A lysine on a helix near the end of the target's chain stood at the centre of this site, offering a positive charge at its tip and a long hydrocarbon stem to lean on. The target was a DUF2283 domain-containing protein from Brochothrix, and the binder was a nanobody. All the structures and binding effects here were computed, not measured.

The target sequence was: MNKRILWVDDVAEMAYIYLLSSRVEIPVTDTKESAVTPAIVFDYAENGRVVGIELYELYYRKLRQMPDGQLYTLTETGYYWGFAKPETTFDFEEKGLTFHFADPLFEDFIGYTVNDTKLYSLKVLKQLIK

The starting nanobody was: QVQLQESGGGLVQPGGSLRLSCAASGRLSSDDDSSWFRQAPGKEREFVAVAFWDYGRTFYADSVQGRFTVSRDDAKNTVYLQMNSLKPEDTAVYYCAIIRYPDDFTQEWYWGQGTQVTVSS

Predicted structure:
């Protein structure tokens, strides 16, 4: 089983985030652009959870700066993955995930928190914690 | 099904210690995980600690980090919360939880009924 969280494809100019499993193990059944920008695209499983996130343009460029092997940290609100989180963020929610941005226009992506452990199992998450 | 019974709560002075026990009916699996939550009067239930036993890692809320420790005695089928350097802010009903994984994508939470901890002079 592949435990990779972030994959960066510089040829396609895309970053991809795997949500706790490979797409081979959990097939994608639907794909939709996020409500905040077409440059963030969600891949969904049959049960409606996110299995992957495609990030393009300025989001891809930011994620190219992510340290290799970045893992989740446990916080009081859930399991956080991303850059160093500022005290104040502007948030967008999607299927038990909270996406954090440094700006109100959702252009400076910081990271995301997994809030819903019914959709996103601790059995996989616990293996991906710092 | 797992049934849980907490014990060990009571009245303690600030700076004191208590050890809570969480006895499980039925055998706990090596990959079952444990968690502790607490609820103060008029507040929402809040996370205290989680132990991922097969991974060997334990995580604590910031408010209790360094003062509380989760442990397990497999022979007694019991999970413990050691609480040191207790503060009035730790006053709450403490709940034990067991997390069981029927498969890689599903989890089940089993909760105890709670035990009262009161930190007061």
């Amino acid at each position: 089983m592949n435990k990779r969280i972030l994959w960066v494809d510089d040829v396609a100019e895309m970053a991809y985030i795997y949500l706790l499993s490979s797409r081979v193990e959990i097939p994608v059944t639907d794909t939709k652009e996020s409500a905040v920008t077409p440059a963030i695209v969600f891949d969904y499983a049959e049960n409606g959870r996110v299995v992957g996130i495609e990030l393009y343009e300025l989001y891809y460029r930011k994620l190219r700066q992510m340290p290799d092997g970045q893992l989740y940290t446990l916080t009081e609100t859930g399991y956080y993955w991303g850059f160093a989180k500022p005290e104040t963020t502007f948030d967008f929610e999607e299927k038990g995930l909270t996406f954090h941005f440094a700006d109100p226009l959702f252009e400076d992506f910081i990271g995301y928190t997994v809030n819903d452990t019914k959709l996103y199992s601790l059995k996989v998450l616990k293996q991906l914690i710092k | 099904q797992v049934q849980l019974q907490e014990s060990g709560g009571g009245l303690v002075q600030p700076g004191g210690s208590l050890r809570l026990s969480c006895a499980a009916s039925g055998r706990l699996s090596s990959d079952d995980d444990s968690s502790w939550f607490r609820q103060a009067p008029g507040k929402e239930r809040e996370f205290v600690a989680v132990a991922f036993w097969d991974y060997g890692r334990t995580f604590y809320a910031d408010s209790v980090q360094g003062r509380f420790t989760v442990s397990r005695d497999d022979a007694k089928n019991t999970v413990y919360l050691q609480m040191n350097s207790l503060k009035p802010e730790d006053t709450a009903v403490y709940y034990c939880a067991i997390i069981r994984y029927p498969d890689d994508f599903t989890q089940e939470w089993y909760w105890g009924q709670g035990t009262q901890v009161t930190v007061s002079s």

Numbering ran sequentially along each chain, with no antibody scheme. The lysine was K126, and its helix also carried L122, K123 and Q127, with I129 and K130 just beyond. The nanobody met this stretch mainly through CDR2 and CDR3, while its framework lay by the target loop bearing L74 and E76. A script chose the substitutions, always applying them to the running best.

The first step changed F to W at position 52 and D to G at position 104. F52, in CDR2, had rested on the target's L122, K126 and I129, and D104, in CDR3, had formed a salt bridge with K123. The variant was predicted to bind far more weakly, with no reliable pose. A bulkier ring may have crowded the helix, though the lost charge could also have mattered.

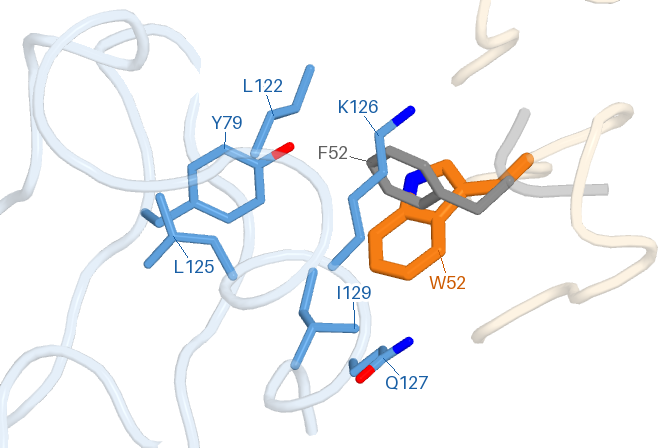
F to W at position 52 near the target's L122, K126 and I129, with the old side chain gray, the new one orange and target residues blue. Only one of the repeated predictions is pictured each time, with dashes for its possible hydrogen bonds; a bond that most other predictions lack is treated as absent in the text.

Next came F to I at position 52, F to M at position 59 and T to K at position 106. Both phenylalanines had touched the target's I129, F59 also reached L74, and T106 grazed S121. This was expected to hurt badly, and no dependable complex emerged. Hydrophobicity alone may not have replaced the flat rings, and the new lysine brought positive charge toward a lysine-rich helix.

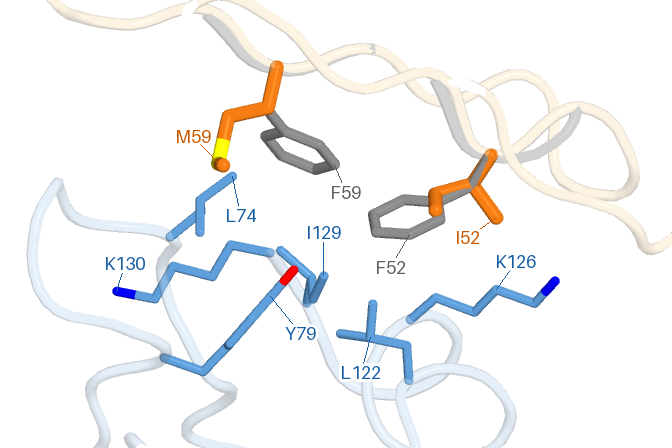
F to I at position 52 and F to M at position 59, with the target's L74, K126 and I129.

The third step made Y to D at position 55, T to I at position 58 and P to D at position 102. Only Y55 had steady contacts, lying against the target's K126 and Q127. The result was a poorer predicted binder. D55 merely brushed Q127, and the other new residues stayed clear of the target. The binder's R57 gained a hydrogen bond to the K126 backbone, while its Q107 stopped packing against T117. Aspartate probably gave up the ring's contact without replacing it.

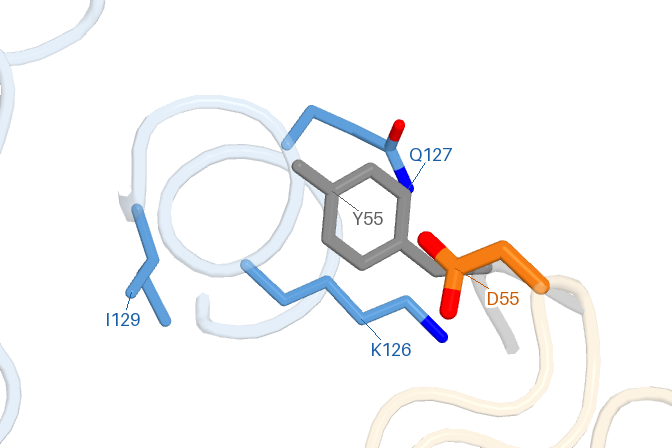
Y to D at position 55, beside the target's K126, Q127 and I129.

Y to D at position 55 returned, with R to S at position 57 and P to E at position 102. R57 had hydrogen-bonded to the backbone of the target's I129 and K130. Predicted binding was much weaker, and the placement became uncertain. Serine was probably too short to reach that backbone.

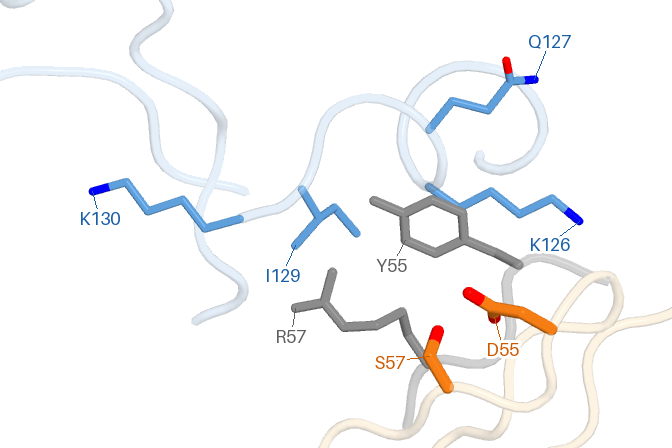
Y to D at position 55 and R to S at position 57, with the target's K126, I129 and K130.

The fifth step combined F to L at position 52, Y to W at position 55 and Y to Q at position 101. The first two positions had shared the target's K126, while Y101, in CDR3, had covered L122 and K123. The design was a far poorer predicted binder, without a trustworthy pose. With three rings on the helix altered together, none could be singled out.

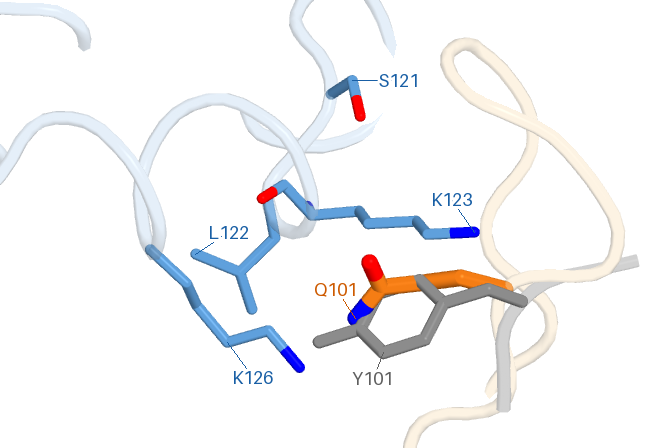
Y to Q at position 101, near the target's L122, K123 and K126.

Those same helix-facing rings then became F to Y at position 52, Y to P at position 55 and Y to K at position 101. These, too, were expected to hurt greatly, and the model found no convincing arrangement. A buried hydroxyl, a constrained loop or a lysine facing the target's K123 were all possible causes.

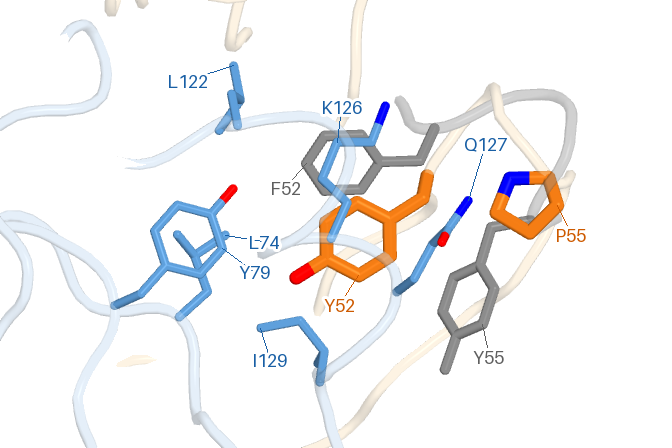
F to Y at position 52 and Y to P at position 55, with the target's K126, Q127 and I129.

Step seven paired Y to V at position 101 with F to Q at position 105. Y101 had lain over the target's L122 and K123, and F105 had reached a separate patch at E25 and I26. The pair was predicted to bind much more weakly and could not be placed reliably. CDR3 had probably lost too much hydrophobic surface.

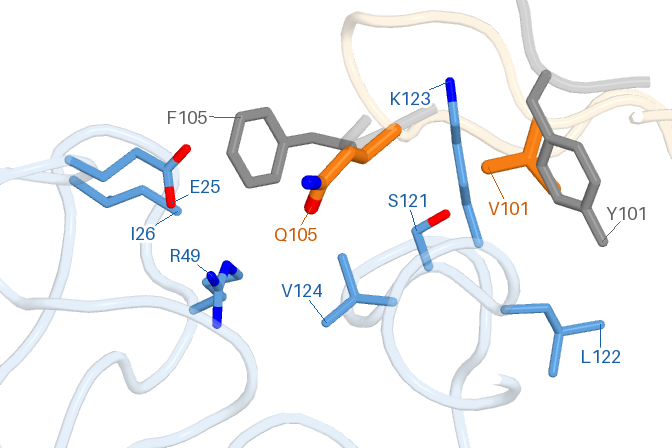
F to Q at position 105 and Y to V at position 101, with the target's E25, I26, L122 and K123.

D to N at position 31 followed, together with Y to I at position 101. D31, in CDR1, had no lasting contact, unlike Y101 on the helix. Again the predicted binder was far poorer, with its pose unresolved. A branched side chain may have covered the target's L122 less well than a ring, though a negative charge had also gone.

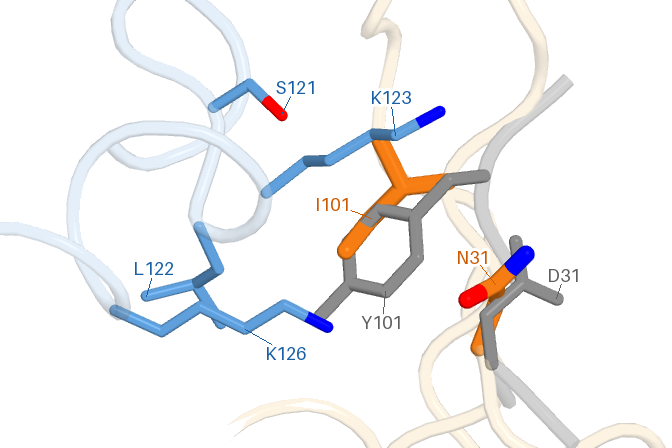
Y to I at position 101 and D to N at position 31, near the target's L122, K123 and K126.

The ninth step used D to N at position 31, D to I at position 54 and Y to F at position 101. D54 had made a salt bridge with the target's K126, next to where Y101 lay. The combination was expected to hurt severely, and no clear binding mode remained. Since the ring survived, suspicion fell on removing two acids near a positive helix.

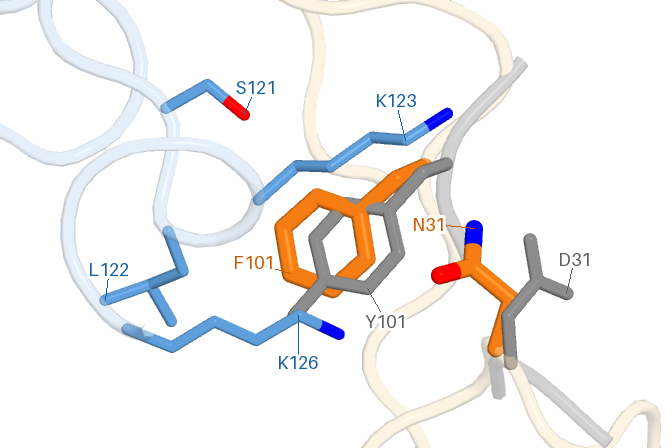
Y to F at position 101 and D to N at position 31, with the target's L122, K123 and K126.

Then came D to Y at position 31 and Q to L at position 107. D31 had no steady partner, but Q107 had hydrogen-bonded to the target's T117 side chain and to the backbone of T117 and L122. Much weaker binding was predicted, with no settled pose. Leucine's side chain could not make such bonds, although the change at 31 may have contributed.

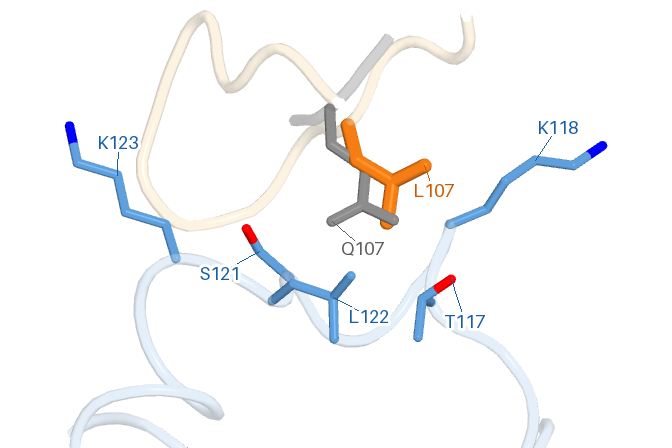
Q to L at position 107, near the target's T117, S121 and L122.

Step eleven brought R to D at position 57, T to S at position 106 and W to T at position 109. R57 had held the target's terminal backbone, T106 had skimmed S121, and W109 had leaned on L122. The variant was a much poorer predicted binder and lacked a credible pose. Reversing the charge near the chain's end and shrinking the tryptophan were both plausible reasons.

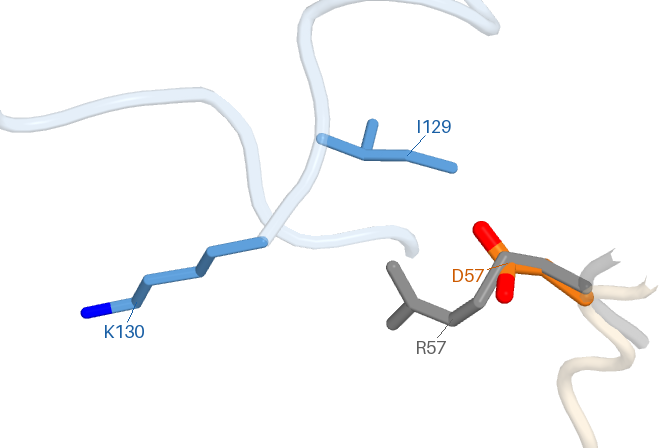
R to D at position 57, beside the target's I129 and K130.

The twelfth step took just Y to D at position 55 and R to S at position 57, residues that had spanned the target from K126 to K130. This design was predicted to bind far more weakly, again with no firm placement. The glutamate at 102 had therefore not been needed for the loss in step four. The milder result in step three, which kept R57, suggested that the arginine mattered.

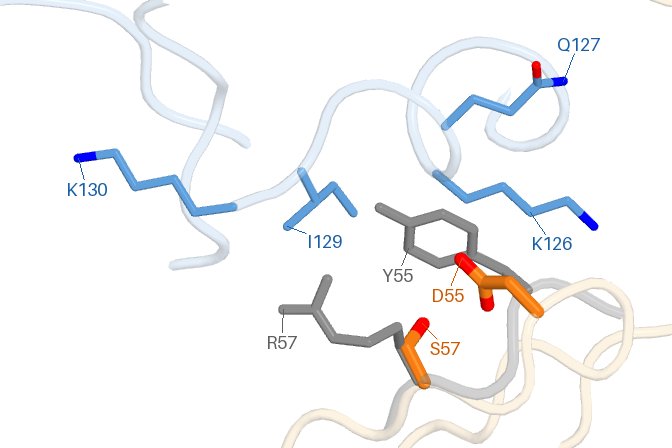
Y to D at position 55 and R to S at position 57, near the target's K126, Q127, I129 and K130.

Next were D to M at position 54, F to N at position 59 and D to E at position 104. The aspartates had paired with the target's K126 and K123 respectively, and F59 had rested on L74 and I129. The variant was predicted to bind more tightly and became the running best, carrying all three substitutions forward.

The pose shifted. M54 had no steady contact, N59 lay against the target's L71 and hydrogen-bonded to the Y72 backbone, and E104 made a backbone hydrogen bond with S121. The binder's D31 now formed salt bridges with K123 and K126, plus a backbone hydrogen bond to K126. Meanwhile its F105 left I26, and its Q107 lost the bonds to T117. The gain probably came from the new seating as a whole, with D31 taking over both lysines.

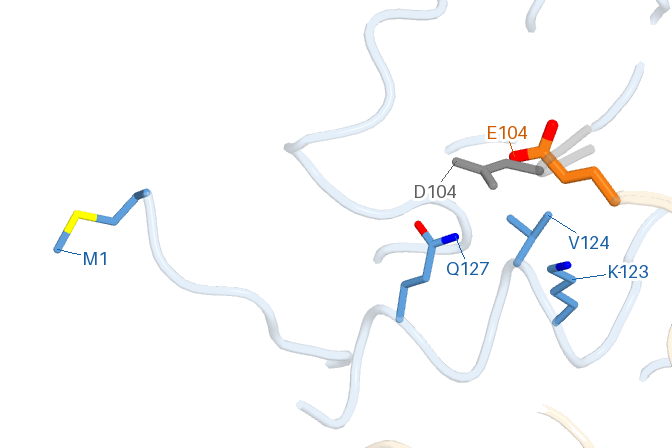
D to E at position 104, with the target's K123, V124 and Q127.

On that design, step fourteen made Y to N at position 55 and Y to F at position 101. Y55 had been touching the target's K126, Q127 and K130, and Y101 still covered L122 and K123. The pair was expected to help greatly, and both stayed in the new running best.

N55 hydrogen-bonded to the K126 backbone and nestled against I129, while F101 extended its contacts to K126. The binder's D33 gained a hydrogen bond to the target's Y79, and its F52 traded L122 for Y72 and Y79. D31 lost its salt bridge to K126, and R57 its bond to I129. Unlike the aspartate tried earlier, asparagine could donate a side-chain hydrogen bond, which may have suited the helix end. F101 had also appeared in step nine, so its effect seemed to depend on its company, and neither substitution earned sole credit.

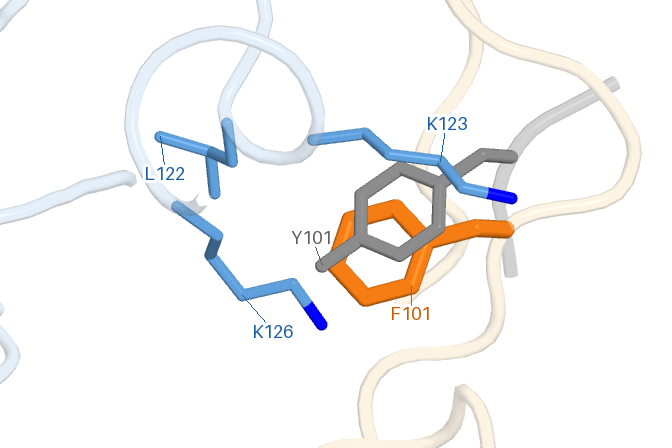
Y to F at position 101, beside the target's L122, K123 and K126.

Then came F to N at position 52, I to G at position 99 and F to R at position 101. F52 had sat among the target's Y72, Y79, K126 and I129, I99 had lightly touched L74 and L122, and F101 had lain along the helix. The design was predicted to bind far more weakly, and no reliable complex formed in the model. It had probably stripped the hydrophobic centre while setting a positive charge against lysines.

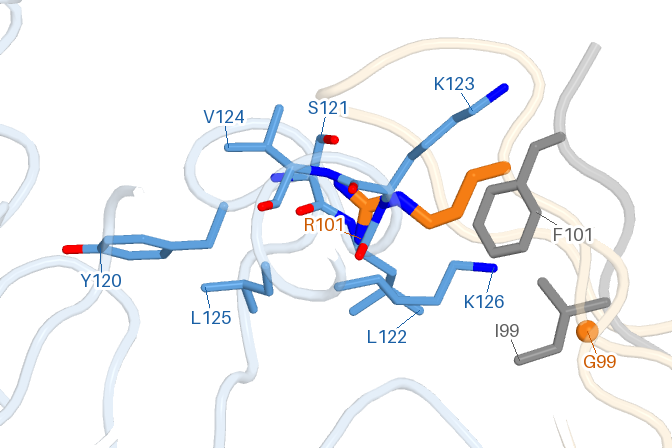
F to R at position 101 and I to G at position 99, with the target's L122, K123 and K126.

The best design overall came from step fourteen. It carried M54, N55, N59, F101 and E104, and was a far better predicted binder than the start, with a confidently modelled interface.

Its sequence was: QVQLQESGGGLVQPGGSLRLSCAASGRLSSDDDSSWFRQAPGKEREFVAVAFWMNGRTNYADSVQGRFTVSRDDAKNTVYLQMNSLKPEDTAVYYCAIIRFPDEFTQEWYWGQGTQVTVSS

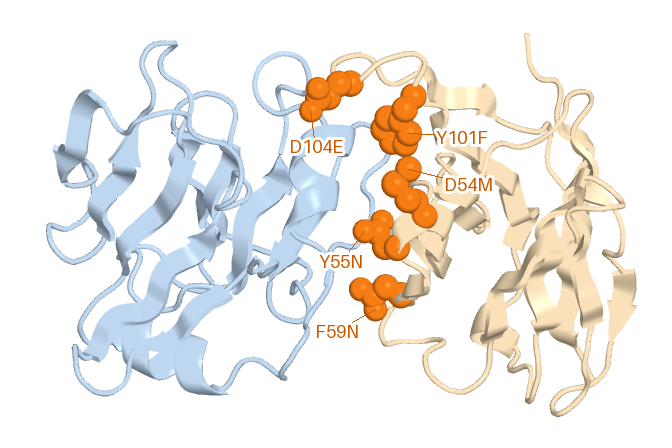
The whole final complex, with the target pale blue, the binder pale orange and side chains that differ from the start as orange spheres.

The predictions favored rings against the target's helix: phenylalanine at binder position 52, by Y72, Y79, K126 and I129, and an aromatic at 101, over L122 and the lysine stems. They favored acids facing the lysines, finally the binder's D31 with K123 and D33 with K126. Around that centre, they favored polar side chains that could reach target backbone: N55 to K126, R57 to K130, N59 to L71 and Y72, and Q107 to T117 and L122. The binder's F37, F47, V50 and W109 covered the target's L74, and its R45 paired with E76.

The things to avoid, with the caveat that substitutions always came in groups, were replacing F52, putting a non-aromatic residue at 101, shortening R57 or making it acidic, and removing the polar tip of Q107. Above all, the predictions argued against taking acids away from the target's K123 and K126 unless another acid could take their place.